Engineer: How does a helical minibinder hold on to a surface of strands and loops, where aromatic and aliphatic side chains lie among amides and charges? The target is the bacterial UPF0235 protein ENO80_14580.

Target sequence: MSQWYLKVRLTPRAGRNEVESWDGETLRVRVTAPPAEGQANKACRELLSKALDIPKSAIVLVQGAHSRDKVFRIEQGEPDIVGRFRRQ

Starting binder: DLEELFEFLIKGSNEEEAKRRIRELIREAAKSGEIGSFFELYAFLNWAQDYLIAEAQKNNSPEIEELLEFLFQALDVVDEEKERLLRAAFQ

The predicted pose of the binder on its target:
């Protein structure tokens, strides 16, 4: 069983794409893309793919498609939020 | 109280009863039409989602995964209705 869930607070229309911070429960993510019609969601998934070093197909938006507060199911790897996002 | 009941149902493997109770809560909130009822329901479902995510990582089962998928959908519906009511109230 190699899936886990990642809570994300997404800020669209930001100045740059970045994984901003982790508060122990929720990852704050900023993307330049606008919120319209899934553009910010797609950008978020791409950024997470790079940050987690896993394919985009293993990152599934399961809750909050129209909300800034989202849940992604990550279908590979193990949760290592501190180690992976500490420097970003 | 709702959180204790939910925990009791999940620990007793009563996932179908949990779904039925959540459907009832959604129906009651919709019938009331009160925005406060939707905010309270949203808060409970958010807590339940977090609880089930933790349970799925400890003791995953098809029943828990099905309930979690149900919760994902329920939260999306409740959030959309909450937004609709906010928009109507502030026109």
């Amino acid at each position: 069983m190699s899936q886990w869930y990642l809570k994300v607070r997404l800020t669209p229309r930001a100045g740059r794409n970045e994984v901003e911070s982790w508060d122990g429960e929720t990852l704050r993510v900023r993307v330049t893309a606008p919120p319209a019609e899934g553009q910010a969601n797609k950008a978020c998934r791409e950024l997470l793919s790079k940050a987690l070093d896993i394919p985009k197909s293993a990152i599934v938006l399961v809750q909050g498609a129209h909300s800034r507060d989202k849940v992604f199911r990550i279908e590979q790897g193990e949760p290592d939020i501190v180690g992976r996002f500490r420097r970003q | 109280d709702l959180e204790e009941l939910f925990e009791f149902l999940i620990k007793g493997s009563n996932e179908e009863e949990a779904k039925r109770r959540i459907r009832e809560l959604i129906r009651e909130a919709a019938k009331s039409g009160e925005i406060g009822s939707f905010f309270e329901l949203y808060a409970f479902l958010n807590w339940a989602q977090d609880y089930l995510i933790a349970e799925a990582q400890k003791n995953n089962s098809p029943e828990i995964e099905e309930l979690l998928e149900f919760l994902f959908q329920a939260l999306d519906v409740v959030d959309e209705e909450k937004e609709r009511l906010l928009r109507a109230a502030f026109q």

Analyst: It has to cover the nonpolar patches while giving partners to the polar groups it buries. Here helices 3 and 4 of the binder face target residues including Tyr5, Lys7, Val62 and Gln63. All structures and binding outcomes are computed, with no experiment behind them. Each design is compared with its parent, the best so far.

Engineer: Does L75F give the target a stronger partner than the starting binder?

Analyst: No, a far weaker one is predicted. Leu75, on helix 4, rests against target Gln63, whereas the phenylalanine design has no reliable bound arrangement. A rigid ring may not fit where leucine does.

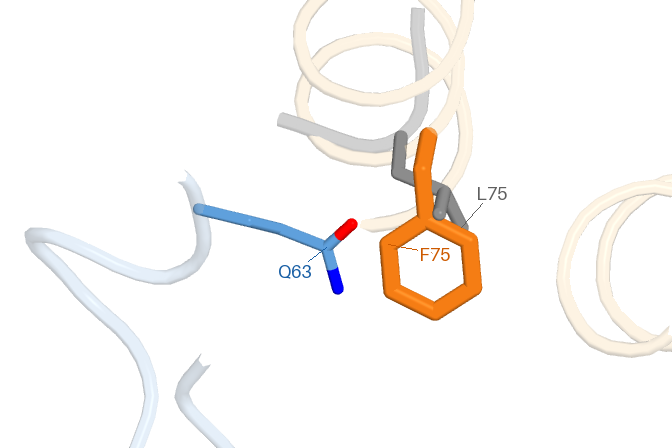
L75F beside target Gln63, with the old side chain gray, the new one orange and target residues blue. The close-ups each come from a single predicted structure, whose polar contacts are dashed; some don't hold up in repeat predictions, and the text doesn't count them.

Engineer: Does F72Q compromise recognition of the target?

Analyst: Yes, severely in the prediction. Phe72, on helix 4, lies against target Tyr5, Val62 and Gln63. With glutamine, no convincing complex emerges, probably because a flexible amide cannot replace that broad nonpolar face.

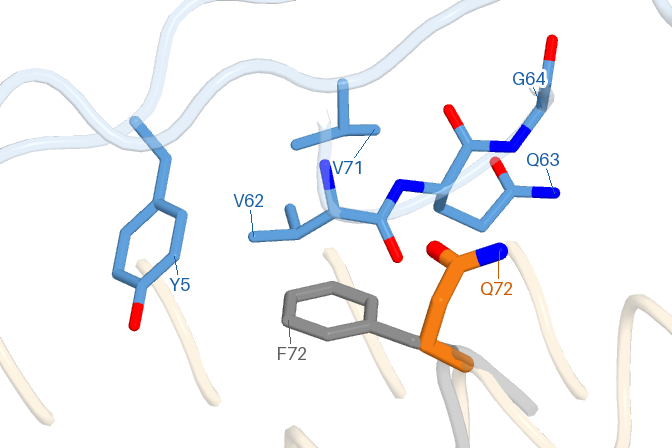
F72Q laid onto the parent's pose, with target Tyr5, Val62, Gln63 and Val71.

Engineer: What would you expect from F72H?

Analyst: Expect much weaker binding. Histidine keeps a flat ring, but a smaller, more polar one, and the binder's placement becomes uncertain. Aromaticity alone seems insufficient against target Tyr5 and Val62.

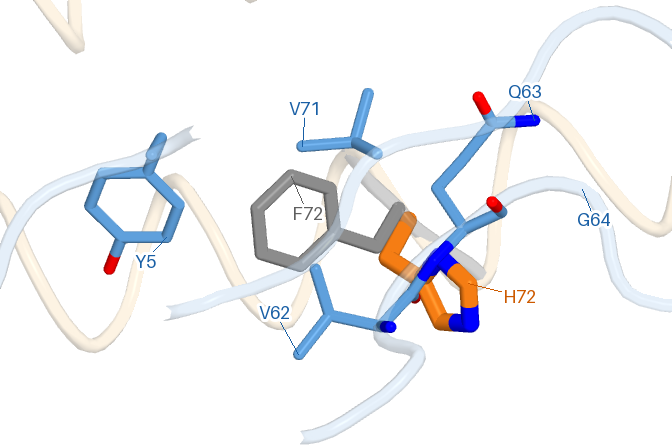
F72H laid onto the parent's pose, with target Tyr5, Val62, Gln63 and Val71.

Engineer: Does F72T make a stronger partner?

Analyst: No, a far weaker one is predicted, with no dependable docking. Threonine is short and likely cannot span the target surface that Phe72 covers.

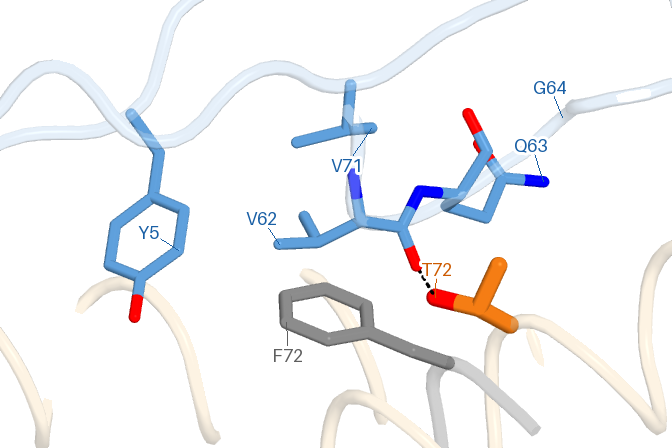
F72T with target Tyr5, Val62, Gln63 and Val71.

Engineer: Does E80I compromise recognition?

Analyst: No, predicted recognition improves. Glu80, on helix 4, only grazes target His66, while isoleucine settles against it. Binder Asp79 also gains a hydrogen bond to target Gln63 and contact with Ser67. A nonpolar neighbor for the histidine ring may seat this end of the helix better. This design becomes the parent.

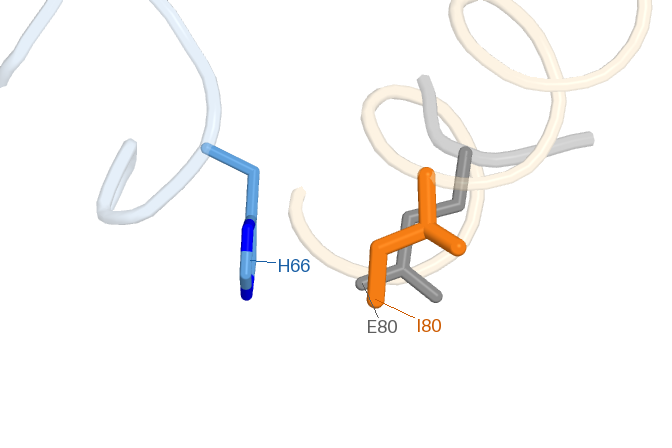
E80I beside target His66.

Engineer: What would you expect from Q49H?

Analyst: Expect much weaker binding. Gln49, on helix 3, only brushes target Gln63 and Val71, yet histidine leaves no trustworthy complex. Such light contact does little to explain the loss, though the glutamine's shape or polar groups may matter.

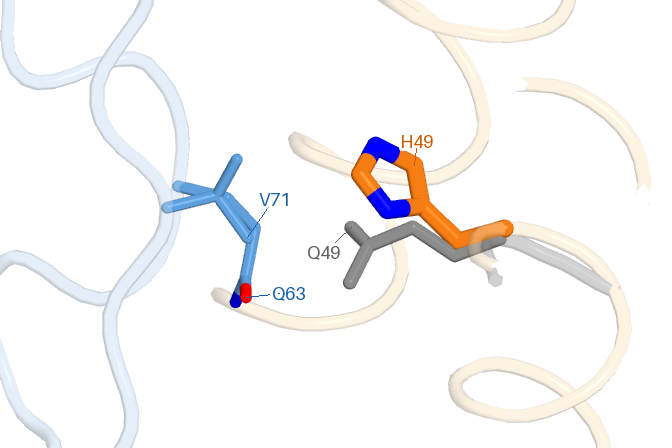
Q49H laid onto the parent's pose, with target Gln63 and Val71.

Engineer: Does F72V give the target a stronger partner?

Analyst: No, a far weaker one is predicted, and the docking is unresolved. Valine is nonpolar but probably too small to bridge target Tyr5, Val62 and Gln63 as the ring does.

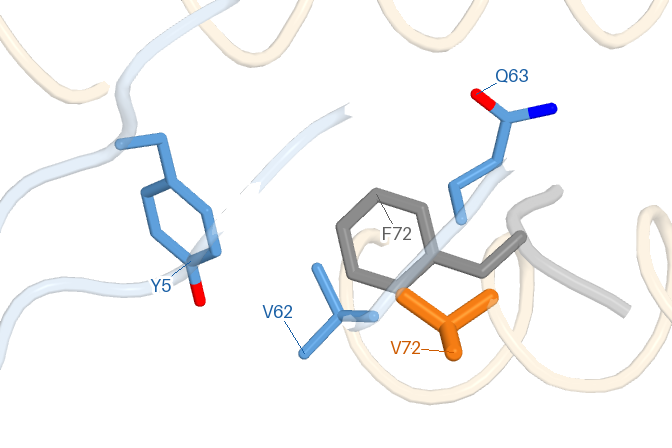
F72V with target Tyr5, Val62 and Gln63.

Engineer: Does I53Y compromise recognition?

Analyst: Yes, predicted recognition suffers greatly. Ile53, on helix 3, nestles against target Tyr5 and Val71. Tyrosine yields no credible bound structure, suggesting too little room for a large ring.

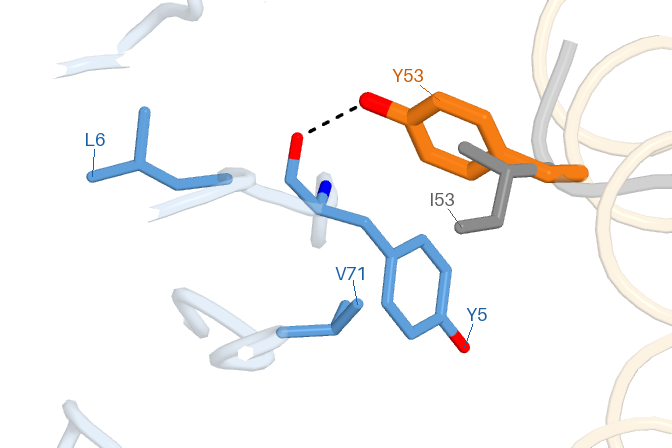
I53Y with target Tyr5, Leu6 and Val71.

Engineer: What would you expect from L5V+S13R+Q49V+E69K?

Analyst: Expect much weaker binding. Binder positions 5, on helix 1, and 13, in a loop, make no lasting target contact before or after. Val49 loses the glutamine's light touch, and Lys69, on helix 4, forfeits the glutamate's salt bridge to target Arg73. Binder Phe72 gains target Val71, but Asp79 lets go of target Gln63 and Ser67. The charge reversal is a plausible cause, though no substitution is isolated.

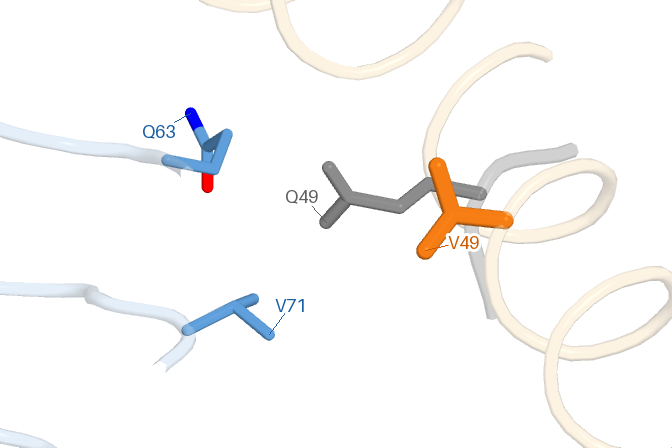
Q49V with target Gln63 and Val71.

Engineer: Does D79T make a stronger partner?

Analyst: No, a weaker one is predicted. Asp79, on helix 4, hydrogen-bonds to target Gln63 and leans on Ser67. Threonine loses the bond and only skims Ser67, so its hydroxyl seems a poor stand-in for the carboxylate.

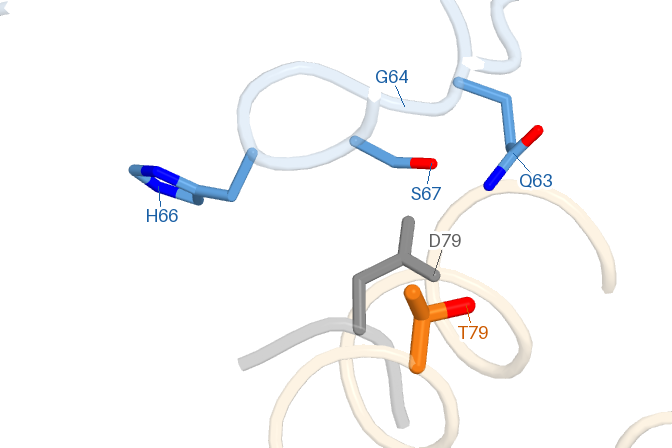
D79T with target Gln63, Gly64, His66 and Ser67.

Engineer: Does A56F+Q57E+L68I+L75Y compromise recognition?

Analyst: Yes, severely in the prediction. On helix 3, Ala56 grazes target Tyr5, and Gln57 grazes Trp4 and Tyr5. On helix 4, Leu68 rests on target Tyr5 and Leu75 on Gln63. The new design has no reliable placement. The added rings could crowd the interface, echoing L75F, but the causes cannot be separated.

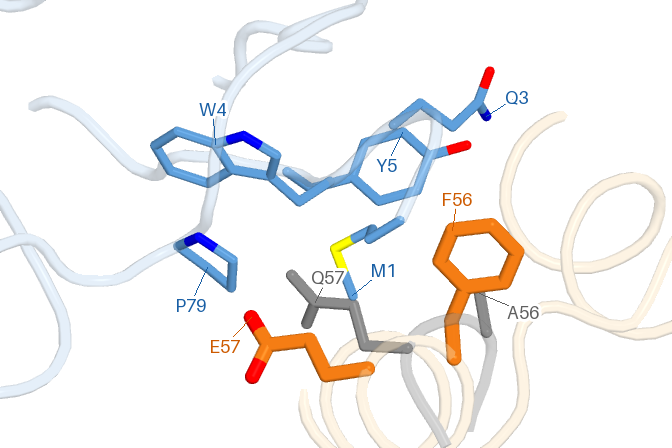
A56F+Q57E with target Gln3, Trp4, Tyr5 and Pro79.

Engineer: What would you expect from I53L+Q57T+L75Y+D79Q?

Analyst: Expect much weaker binding. These alter the binder residues facing target Tyr5, Val71, Trp4, Gln63 and Ser67, and no convincing complex remains. A ring at binder position 75 is again suspect, as is losing Asp79, but neither is isolated here.

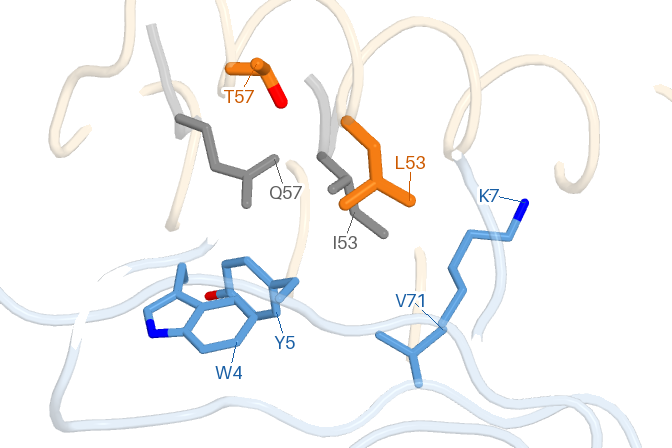
I53L+Q57T with target Trp4, Tyr5, Lys7 and Val71.

Engineer: Does Q49I give the target a stronger partner?

Analyst: No, a far weaker one is predicted. Unlike the glutamine, isoleucine keeps no contact with the target. Binder Phe72 picks up target Val71, but Asp79 loses target Gln63 and Ser67, and Ile80 loses His66. This resembles the design containing Q49V, and suggests that Gln49 helps position helix 4 against the target.

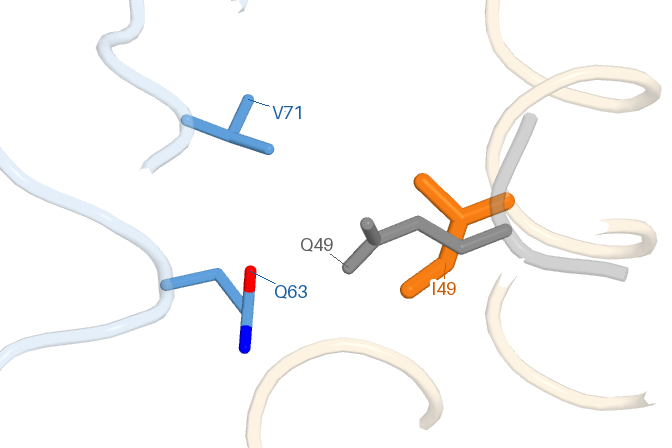
Q49I with target Gln63 and Val71.

Engineer: Does Q57N compromise recognition?

Analyst: No, predicted recognition improves. Glutamine only skims target Trp4 and Tyr5, while asparagine fits against Trp4 and Pro79 and hydrogen-bonds to the Tyr5 backbone. Binder Ile53 now reaches target Lys7, and binder Ala56 and Glu65 press on Tyr5. One methylene fewer apparently puts the amide where the strand can use it. This design is the new parent.

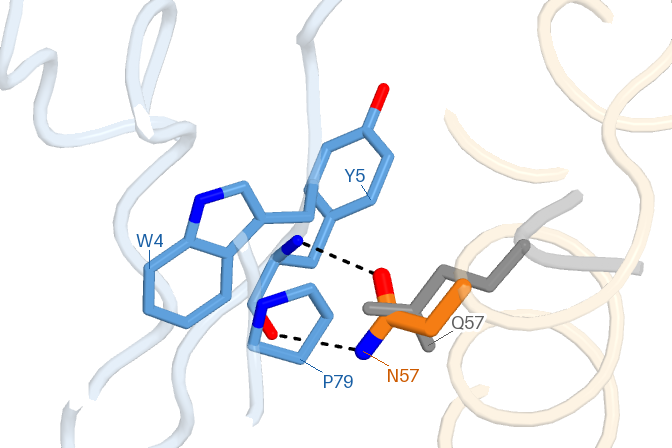
Q57N with target Trp4, Tyr5 and Pro79.

Engineer: What would you expect from F72Y?

Analyst: Expect much weaker binding. Either ring lies against target Tyr5, Val62, Gln63 and Val71, although binder Asp76 loses its packing on Gln63. That hardly accounts for so large a drop. Burying the added hydroxyl may be costly.

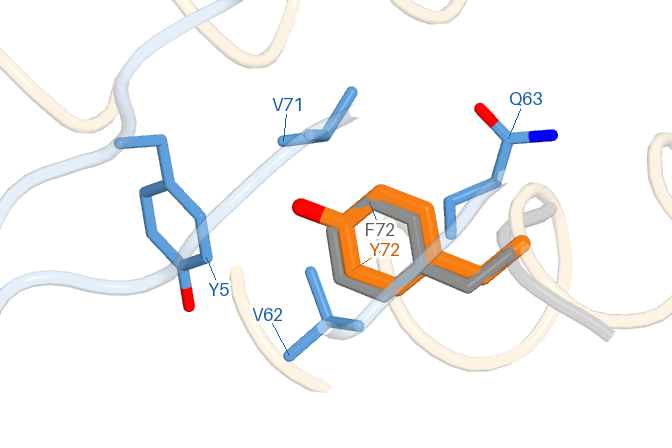
F72Y with target Tyr5, Val62, Gln63 and Val71.

Engineer: Does D50Q+N57Q+E65I+D76S make a stronger partner?

Analyst: No, a far weaker one is predicted, with no dependable docking. In the parent, Asp50 on helix 3 forms a salt bridge with target Lys7, and Asn57 bonds to the Tyr5 backbone. On helix 4, Glu65 hydrogen-bonds to target Gln3 and Tyr5, and Asp76 to Gln63 and the Gly64 backbone. Disturbing these polar anchors together is probably too much, though their shares are unknown.

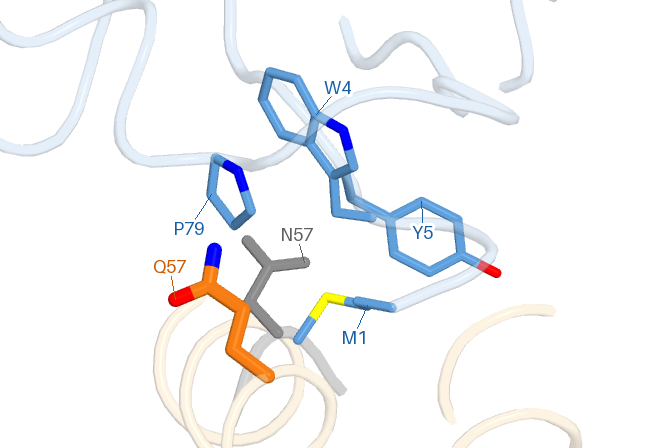
N57Q with target Met1, Trp4, Tyr5 and Pro79.

Engineer: Does E4R+D50S+E63R+E83I compromise recognition?

Analyst: No, predicted recognition improves. Asp50 pairs with target Lys7 but sits near the like charge of target Glu25, whereas serine hydrogen-bonds to both. Binder positions 4, on helix 1, and 63, on helix 4, still have no lasting target contact. Position 83, on helix 4, grazes target His66 either way. On helix 3, binder Tyr42 gains a hydrogen bond to target Asp69, and Gln49 gains one to Gln63. Relieved repulsion is a reasonable explanation, but the substitutions arrive together and also make the binder less negative overall. All are carried into the new parent.

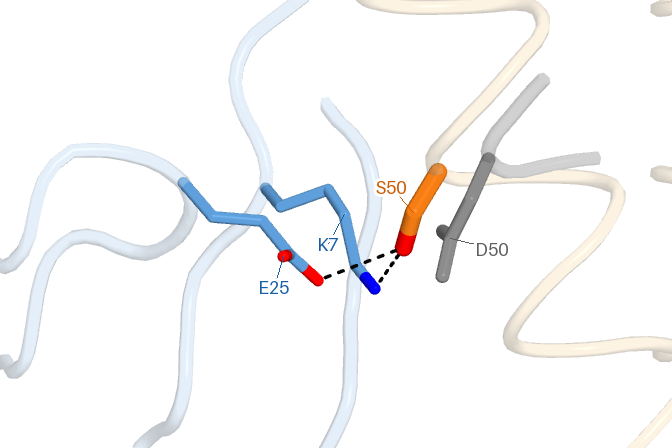
D50S with target Lys7 and Glu25.

Engineer: What would you expect from I53V?

Analyst: Expect roughly unchanged binding. Isoleucine touches target Tyr5, Lys7 and Val71, while valine keeps only Tyr5, which may be the contact that counts most. The parent stays.

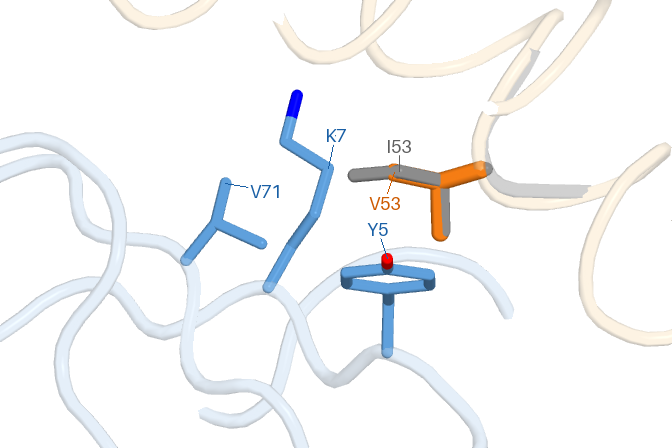
I53V with target Tyr5, Lys7 and Val71.

Engineer: Which design is best overall?

Analyst: The one carrying E4R+D50S+Q57N+E63R+E80I+E83I. Its modelled interface is confident, and it is predicted to bind far better than the starting binder.

Final sequence: DLERLFEFLIKGSNEEEAKRRIRELIREAAKSGEIGSFFELYAFLNWAQSYLIAEANKNNSPRIEELLEFLFQALDVVDIEKIRLLRAAFQ

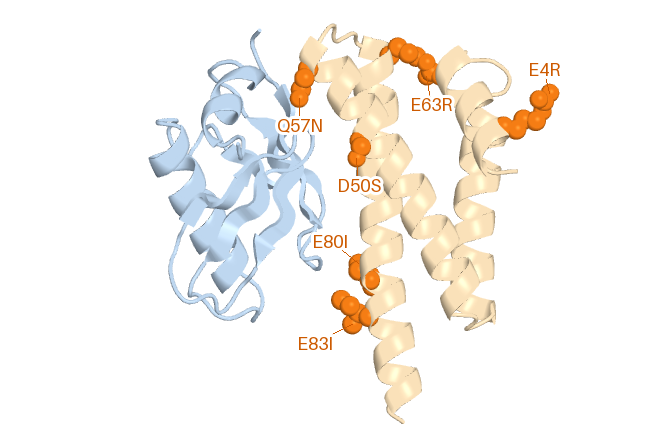
The whole final complex, with the target pale blue, the binder pale orange and side chains that differ from the start as orange spheres.

Engineer: What does this target want from a binder?

Analyst: The predictions favor a closely fitted nonpolar center. Binder Phe72 covers target Tyr5, Val62, Gln63 and Val71, and smaller or more polar replacements, even tyrosine, fare badly. Around it, Ala56, Leu68 and isoleucine or valine at 53 meet target Tyr5, while Leu75 meets Gln63. Isoleucine is preferred over glutamate at binder position 80, although its contact with target His66 is not a firm feature of the final complex.

They also favor polar side chains of the right length around that center. Binder Asn57 reaches the target's Tyr5 backbone, Glu65 bonds to Gln3 and Tyr5, and Gln49, Asp76 and Asp79 converge on target Gln63. Binder Tyr42 pairs with target Asp69, Asn46 with Lys7, and neutral Ser50 with both Lys7 and Glu25, though the serine's own benefit is not isolated. The predictions argue against large rings at binder positions 53 and 75, histidine or branched nonpolar residues at 49, threonine at 79, and removing several polar anchors at once.